# A minibinder against a Burkholderiales thioredoxin family protein

The surface that this minibinder covers on its target, a thioredoxin family protein from Burkholderiales, consists of a strand, a neighbouring helix and adjoining loops. It offers a hydrophobic patch of leucines and a phenylalanine, accessible backbone, and positively charged side chains. All structures and binding outcomes described here are computed predictions, with no experimental measurement behind them.

Target sequence: MQVVCLCAEWCGTCRDWRPVIDALARAHPQVRWRWLDIEDEADLLGDLDVETLPTLLVGRGDRVLFFGSVLPKAELVKRLVESLATQEHAAAVDGDVAALWQRLR

Starting binder, 93 residues: GPLPPLSPREAERVEARRPEAEARMAKARALLPGEKRRSFEEVIAGGEEPESEYSPDYIHVQLFDVLMGHPEFDMQFIVNLILDIIDLIRLAA

Here is the predicted structure of the unmutated complex.
């Protein structure tokens, strides 16, 4: 399972998130974590418009499990990730999100 | 309530998405068993009170606890619904 945190340098909230994500990554070594800067990686995003930051994209294999804006609260993200680790069905997402996942997987 | 009000642009987005937000809330109300439905409504009503001290974090945690584990609610639905509720409370502020 891979968790991608979509963020930007100009986003102060994203800066506060980095140590939280690092701690979550250490606590879940079987989960692959990726920090994706939406301005540096604009070609990878294609036409996807990320309206709020941070945004999480979570997937396993060919399936997107979650794509959404989350409050930067470690307890909520921890519970989200742990629940998604056992989720069998794909999330219903826009084609632009599914295309991004295929480029990241 | 004590939640910060929406900017005019944010308010426009929340109003545009209101039908979807209300549809998600209606689904939760229809599917939650009585005790959990009561808890769901109590958290929302508490956040809507003018003297509310509820933070966004408190509302998230309480609603997450109510909604988790229901077979019809995946994590995408739960997170979208919680954010819908917080935005609607902010819109009314």
């Amino acid at each position: 399972m891979q968790v991608v945190c979509l963020c930007a340098e100009w986003c102060g909230t994203c800066r506060d998130w980095r140590p939280v994500i690092d701690a979550l990554a250490r606590a879940h070594p079987q989960v692959r974590w990726r920090w994706l800067d939406i301005e540096d990686e604009a070609d990878l995003l294609g036409d996807l418009d990320v309206e709020t930051l941070p945004t999480l994209l979570v997937g396993r294999g060919d399936r997107v499990l979650f794509f959404g804006s989350v409050l930067p609260k470690a307890e909520l993200v921890k519970r989200l990730v742990e629940s998604l680790a056992t989720q069998e069905h794909a999330a219903a997402v826009d084609g632009d999100v599914a295309a991004l996942w295929q480029r990241l997987r | 309530g004590p939640l910060p009000p929406l900017s005019p642009r944010e308010a426009e987005r929340v109003e545009a998405r209101r039908p979807e937000a209300e549809a998600r809330m209606a689904k939760a109300r229809a599917l939650l068993p009585g005790e959990k439905r009561r808890s769901f409504e109590e958290v929302i009503a508490g956040g809507e009170e003018p003297e509310s001290e509820y933070s966004p974090d408190y509302i998230h945690v309480q609603l997450f606890d109510v909604l988790m584990g229901h077979p019809e609610f995946d994590m995408q639905f739960i997170v979208n619904l919680i954010l819908d509720i917080i935005d609607l409370i902010r819109l009314a502020a």

The binder engages mainly through its third helix, which carries D57, H60, F64 and D65, and its fourth, which carries M75, Q76, V79 and L83. Every substitution is in the binder. Each variant is built from and compared with the reference, the best design so far, initially the starting binder.

## D57A + Q76R

With D57A + Q76R, predicted binding deteriorates sharply. In the reference, binder D57 rests against target K73, while binder Q76 lies against target F66 and hydrogen-bonds to the backbone of target F67. The variant has no reliable binding pose, so its contacts are unknown and neither substitution can be singled out.

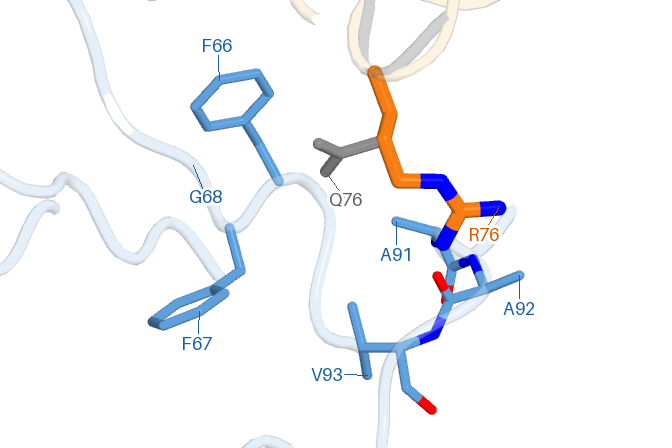
Q76R, overlaid on the earlier pose near target F66, F67 and G68, with the old side chain gray, the new one orange and target residues blue. The close-ups each come from a single predicted structure, whose polar contacts are dashed; only those that persist from model to model count as bonds in the text.

## D65Q + Q76W

D65Q + Q76W leaves the binder's modelled hold on the target far looser, with no dependable placement. Glutamine removes the charge behind the salt bridge from binder D65 to target R79. Tryptophan may be too bulky and rigid to reach the target backbone as binder Q76 does.

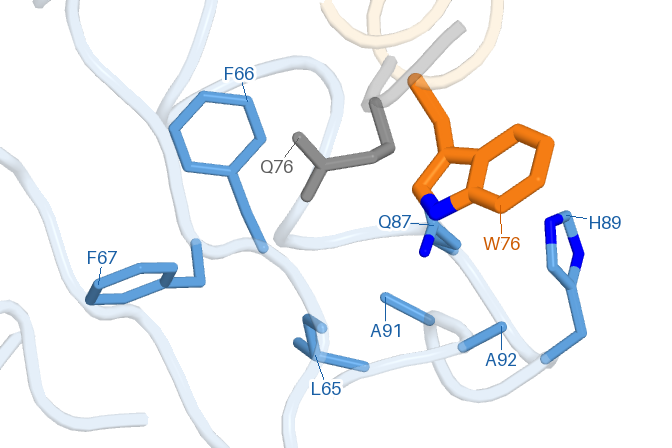
Q76W beside target F66, F67, Q87 and H89.

## Q76S + F77Y

The Q76S + F77Y variant is expected to bind much more weakly than the reference, and its pose is uncertain. Binder F77, on the fourth helix, has no persistent target contact to lose. Suspicion therefore falls on serine, probably too short for the hydrogen bond to target F67, although the tyrosine could also matter.

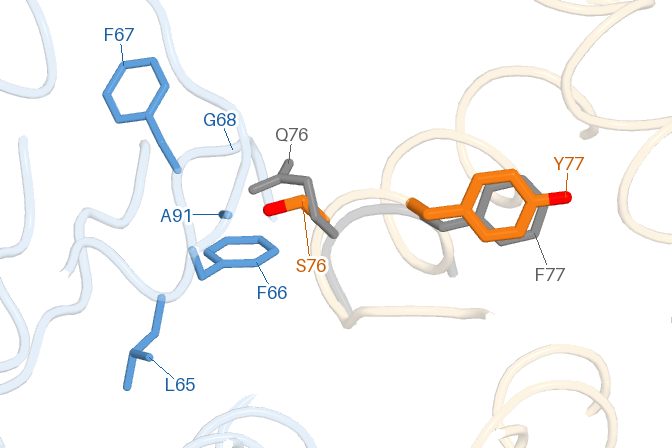
Q76S + F77Y near target F66, F67 and G68.

## M68V + M75A

Predicted binding improves with M68V + M75A. Binder M75 lies against target L80, S83 and L84; alanine keeps the L84 contact and makes a backbone hydrogen bond to target Q87. Binder F64 and V79 now reach target L80, perhaps compensating for the lost bulk. Binder loop residue 68 only grazes the target, before and after. This variant becomes the reference.

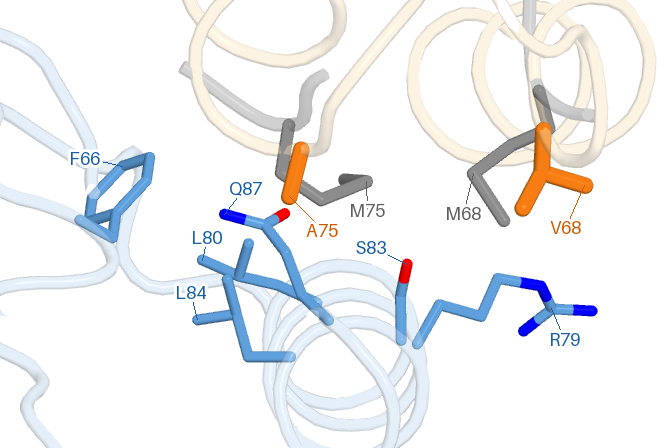
M68V + M75A with target L80, S83, L84 and Q87.

## V61K + F64Q

V61K + F64Q loosens the predicted hold greatly, and the binder adopts a different pose. Binder V61 touches target E75 and R79, whereas lysine only brushes target L71. Binder F64 covers target L76, R79 and L80; glutamine instead contacts target L71 and L76 and hydrogen-bonds to the target backbone at S69 and L71. These bonds apparently cannot make up for the lost packing.

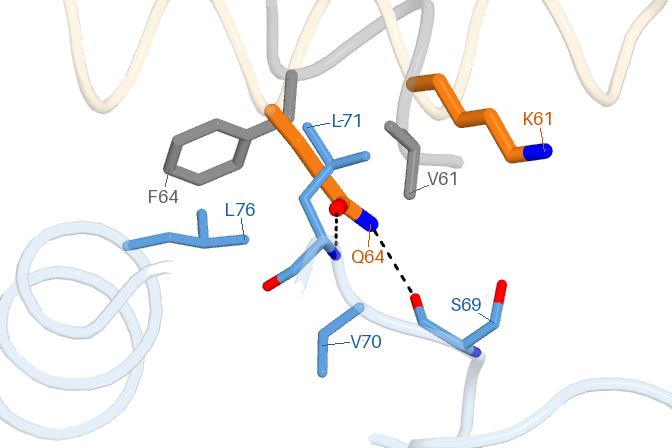
V61K + F64Q near target S69, L71 and L76, with the old binder overlaid on the new pose.

## F64E + A75L

A binder carrying F64E + A75L is computed to bind far more weakly and cannot be placed reliably. Glutamate replaces the ring that covers target L76 and L80, where burying a charge is probably costly. Leucine enlarges the side chain facing target L84, but its share of the loss is unknown.

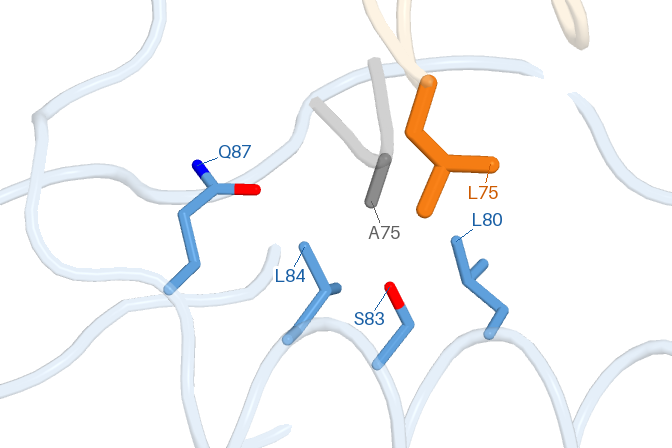
A75L with target L80, S83, L84 and Q87.

## R13E + V68M

Modelled binding falls steeply with R13E + V68M. Binder residue 13, on the first helix, has no lasting target contact in either form, and residue 68 still only skims target S83. Elsewhere, binder F64, V79 and L83 lose contact with target L76, L80 and L71 respectively, while binder V61 gains target L76. The substituted residues' own contacts do not explain the result.

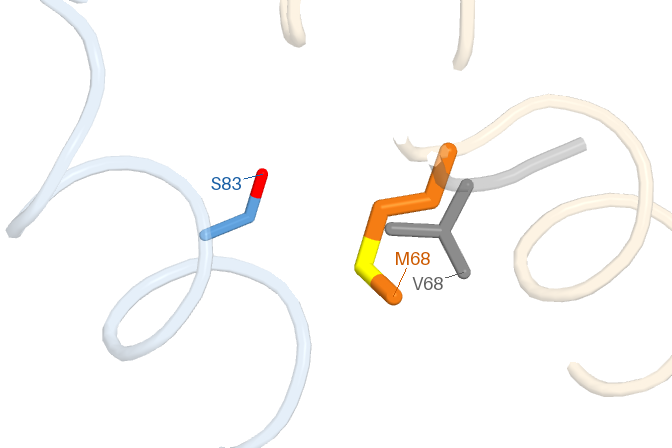
V68M beside target S83.

## F64M + D74L

F64M + D74L leaves the computed grip much weaker. Methionine only brushes target L76 and R79, where phenylalanine packs closely. In a binder loop, leucine touches target Q87 and H89 but gives up the aspartate's hydrogen bond to H89. Binder V79 and L83 also lose contacts, suggesting a poorer fit beyond the two substituted sites.

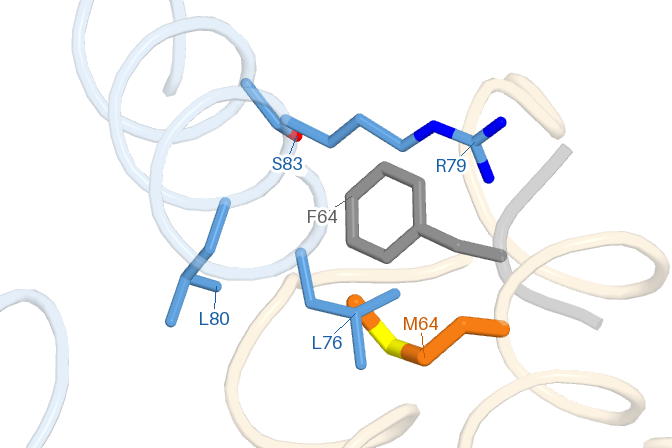
F64M with target L76, R79, L80 and S83.

## H60D + V79F

The H60D + V79F variant is predicted to bind more weakly than the reference. Aspartate keeps the histidine's contacts with target L71, K73 and L76 and adds a salt bridge to K73. Phenylalanine keeps the valine's contacts with target F66 and L80 and adds V70 and L76. The richer contacts do not account for the loss; crowding or a partly buried charge might.

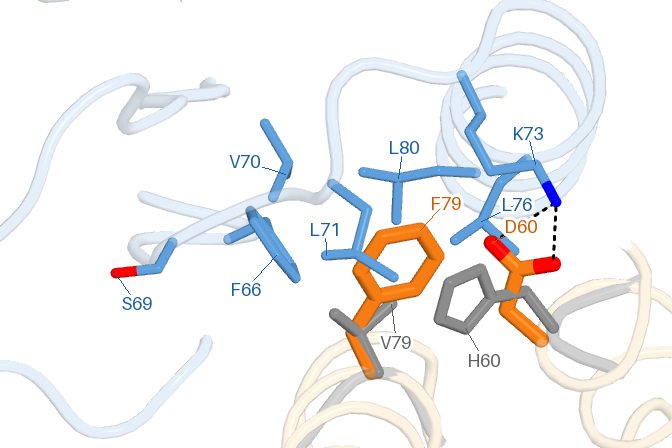
H60D + V79F among target F66, V70, L71, K73, L76 and L80.

## R13V + V79L

With R13V + V79L, computed binding deteriorates. Binder residue 13 again makes no stable target contact. Leucine retains target F66 and L80 and extends to L76. As with phenylalanine, a larger side chain at binder position 79 accompanies a poorer outcome, which suggests that valine fits better, though neither variant isolates the effect.

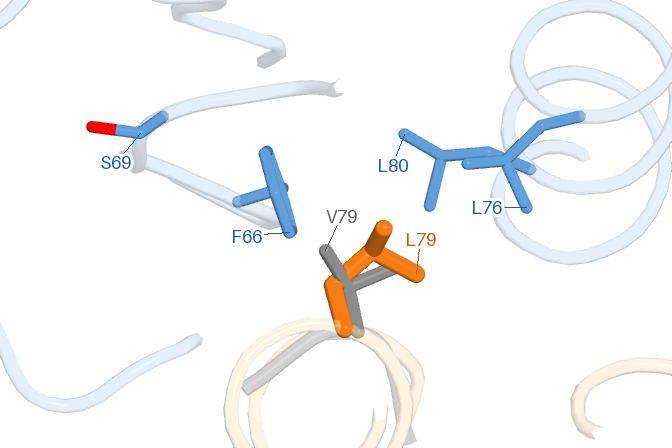
V79L with target F66, L76 and L80.

## D65Y + Q76N

D65Y + Q76N makes the predicted hold far looser, and no trustworthy pose emerges. Tyrosine cannot form the salt bridge that binder D65 makes with target R79. Asparagine retains the amide of binder Q76 but is one methylene shorter, which may put the backbone of target F67 out of reach.

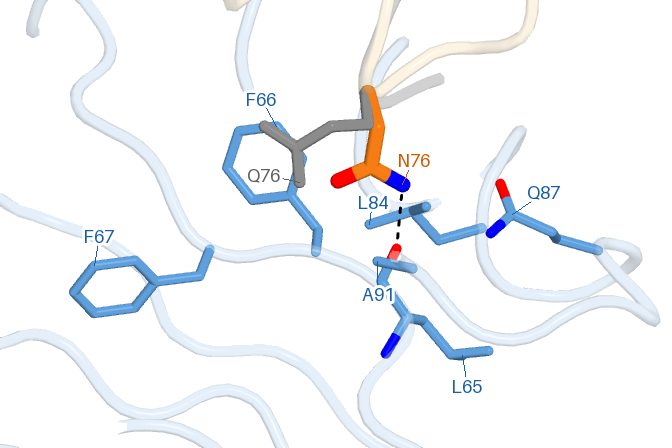
Q76N near target L65, F66 and F67.

## D57E + Q76E

The binder with D57E + Q76E is expected to bind much more weakly, and its placement is unresolved. D57E lengthens the acidic side chain beside target K73. Q76E preserves shape but exchanges an amide for a carboxylate, which cannot donate a hydrogen bond and may therefore suit the backbone of target F67 poorly.

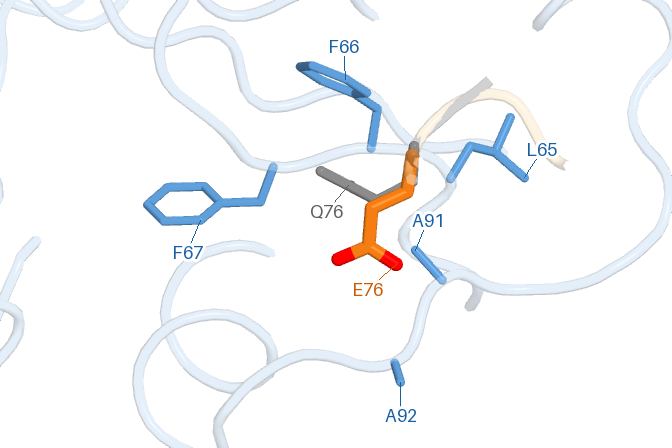
Q76E, overlaid on the earlier pose near target F66, F67 and A91.

## A75L + Q76N

Predicted binding drops sharply with A75L + Q76N, again without a credible pose. In the reference, these adjacent binder residues engage target L84 and Q87 on one side and target F66 and F67 on the other. Each substitution has already appeared in a variant that cannot be placed, so their effects remain entangled.

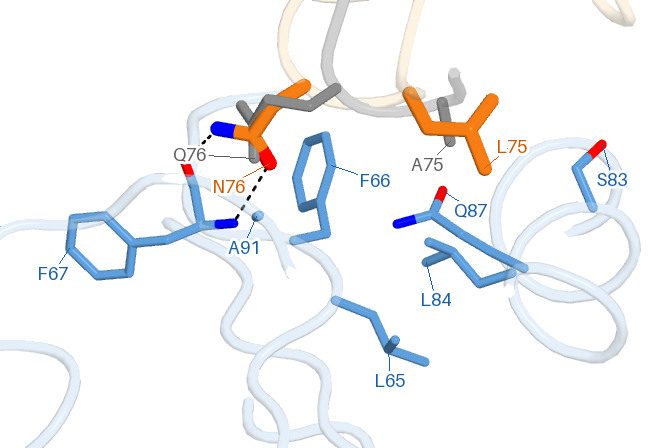
A75L + Q76N with target F66, F67, L84 and Q87.

## D74S + A75Y

D74S + A75Y greatly loosens the modelled hold and shifts the pose. Serine loses the hydrogen bond to target H89, and tyrosine leaves target L84 and Q87 to graze S69, perhaps because its ring does not fit the original site. Binder H60 and F64 lose packing too. New contacts from binder R9 and E10 to target W10, and a salt bridge from R9 to target E39, do not compensate.

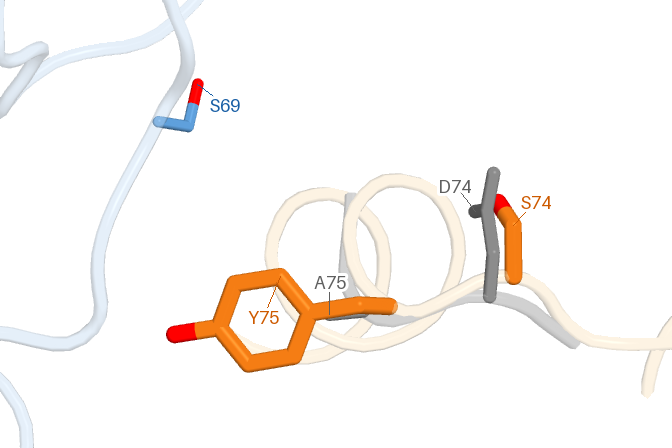
D74S + A75Y with target S69, the old binder overlaid on the new pose.

## D57E + V61E

The D57E + V61E variant is predicted to bind far more strongly and becomes the reference. Binder E57 adds a salt bridge to its contact with target K73, plausibly through its longer reach. Binder residue 61, also on the third helix, moves from target E75 and R79 to L76, while binder F64 loses target L76 and L80.

Added negative charge probably suits this basic part of the target, though the credit cannot be divided. The result also points to Q76E as the likelier liability in D57E + Q76E.

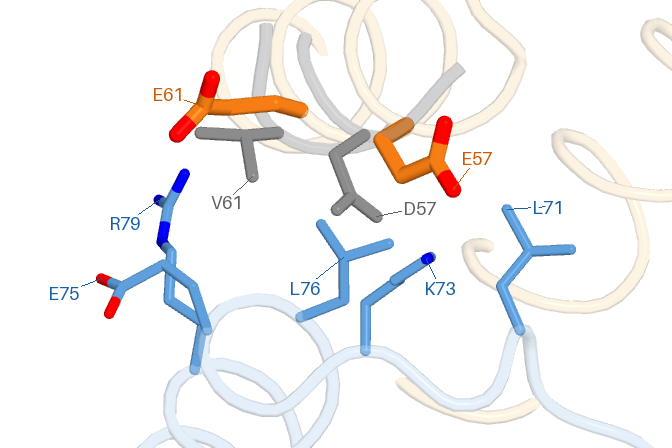
D57E + V61E with target K73, E75, L76 and R79.

## E57F + D65R

With E57F + D65R, modelled binding declines. Phenylalanine lies against target L71 and K73 but forfeits the salt bridge to the lysine. Arginine replaces the acidic partner of target R79 with a like charge that scarcely contacts it. Losing both ion pairs is the likely cause.

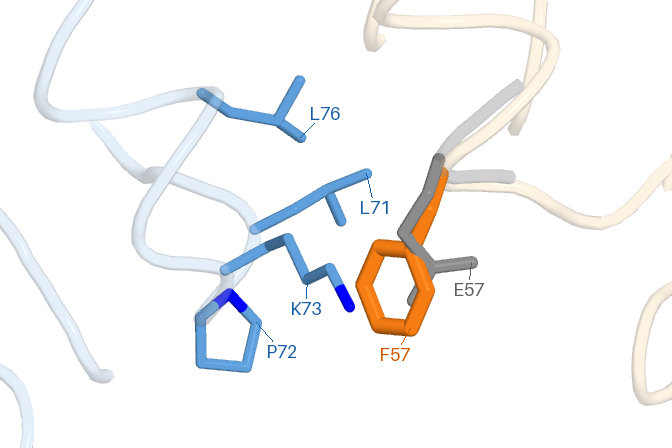
E57F beside target L71, P72 and K73.

## R17K + D65W

R17K + D65W leaves the predicted hold looser. Tryptophan rests on target R79 without the aspartate's salt bridge, although binder E61 now forms one there. On the binder's first helix, K17 pairs with target E51, whereas R17 has no steady contact in the reference. The new pairs apparently do not replace what binder D65 provides.

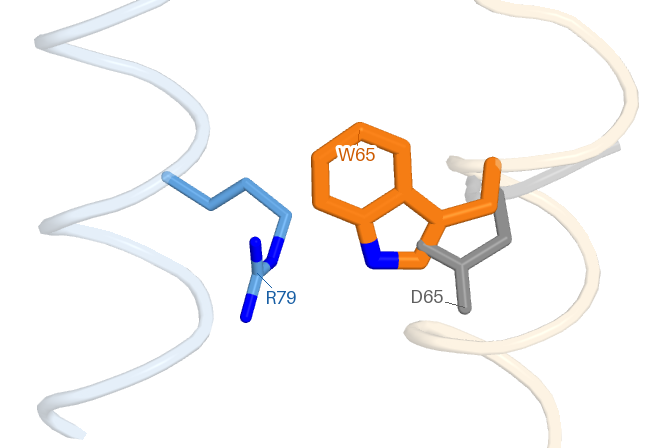
D65W beside target R79.

## V68M + A75M

The V68M + A75M variant is computed to bind more strongly and becomes the reference. Binder M75 trades the backbone hydrogen bond to target Q87 for packing across target L80, S83 and L84, while binder M68 remains peripheral. Binder P56 gains target L71 and binder F64 regains target L76; binder V79 and L83 lose target L80 and L71 respectively.

This reverses M68V + M75A, which is itself favorable in the starting binder. The glutamates now at binder positions 57 and 61 may alter which packing fits best, but the contacts do not settle the matter.

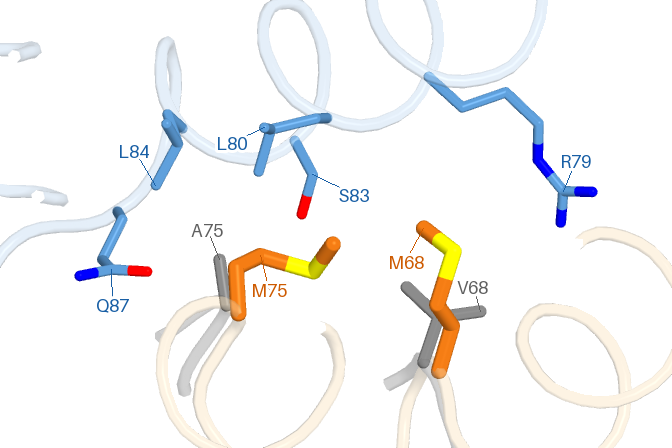
V68M + A75M with target R79, L80, S83 and L84.

## E61D + Q76Y

Predicted binding deteriorates severely with E61D + Q76Y, and no reliable pose remains. Binder E61 only skims target L76 and R79 in the reference, so shortening it seems the smaller disturbance. Tyrosine probably cannot reproduce the glutamine's fit against target F66 and its hydrogen bond to target F67.

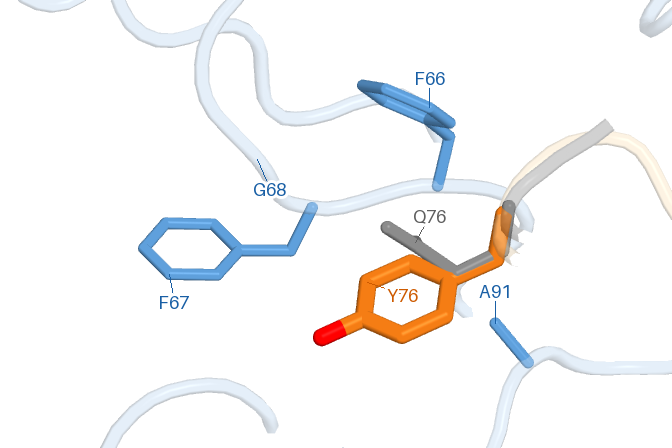
Q76Y, overlaid on the earlier pose near target F66, F67 and G68.

## The final design and what the target asks of a binder

The best design overall is the V68M + A75M variant. With both methionines restored, it differs from the start only by D57E + V61E. It is predicted to bind far more strongly than the start, through a confidently modelled interface.

Final sequence: GPLPPLSPREAERVEARRPEAEARMAKARALLPGEKRRSFEEVIAGGEEPESEYSPEYIHEQLFDVLMGHPEFDMQFIVNLILDIIDLIRLAA

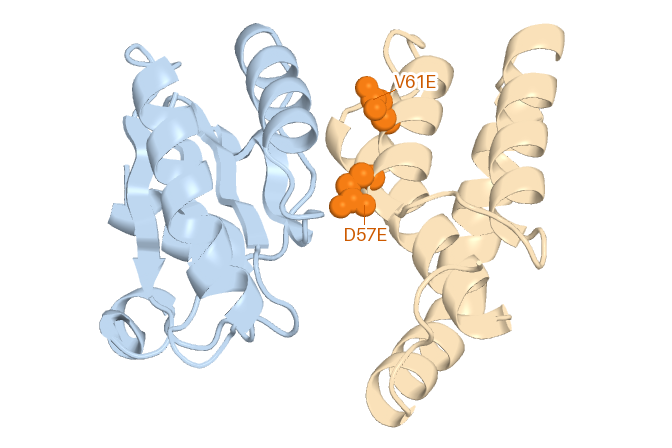
The whole final complex, with the target pale blue, the binder pale orange and the side chains that differ from the start as orange spheres.

Along the target strand, the predictions favor glutamine at binder position 76, lying against target F66 and bonding to the backbone of target F67. Every variant that replaces it lacks a reliable pose, although each also carries a second substitution. Nearby, a compact binder V79 meets target F66, and binder L83 meets target S69.

Over the target's leucines, the predictions favor binder H60 and an aromatic F64, supported by P56. Binder position 75 accepts methionine or alanine, with methionine at both 68 and 75 preferred in the final background. Around this core they favor acidic binder residues: E57 for target K73, D65 for target R79 and D74 for target H89, with E61 alongside.

The changes to avoid, all judged from paired substitutions, are replacing binder Q76 or F64, removing the acids at 57, 65 or 74, enlarging V79, and placing leucine or tyrosine at 75. On this surface, additional contacts alone do not ensure stronger predicted binding.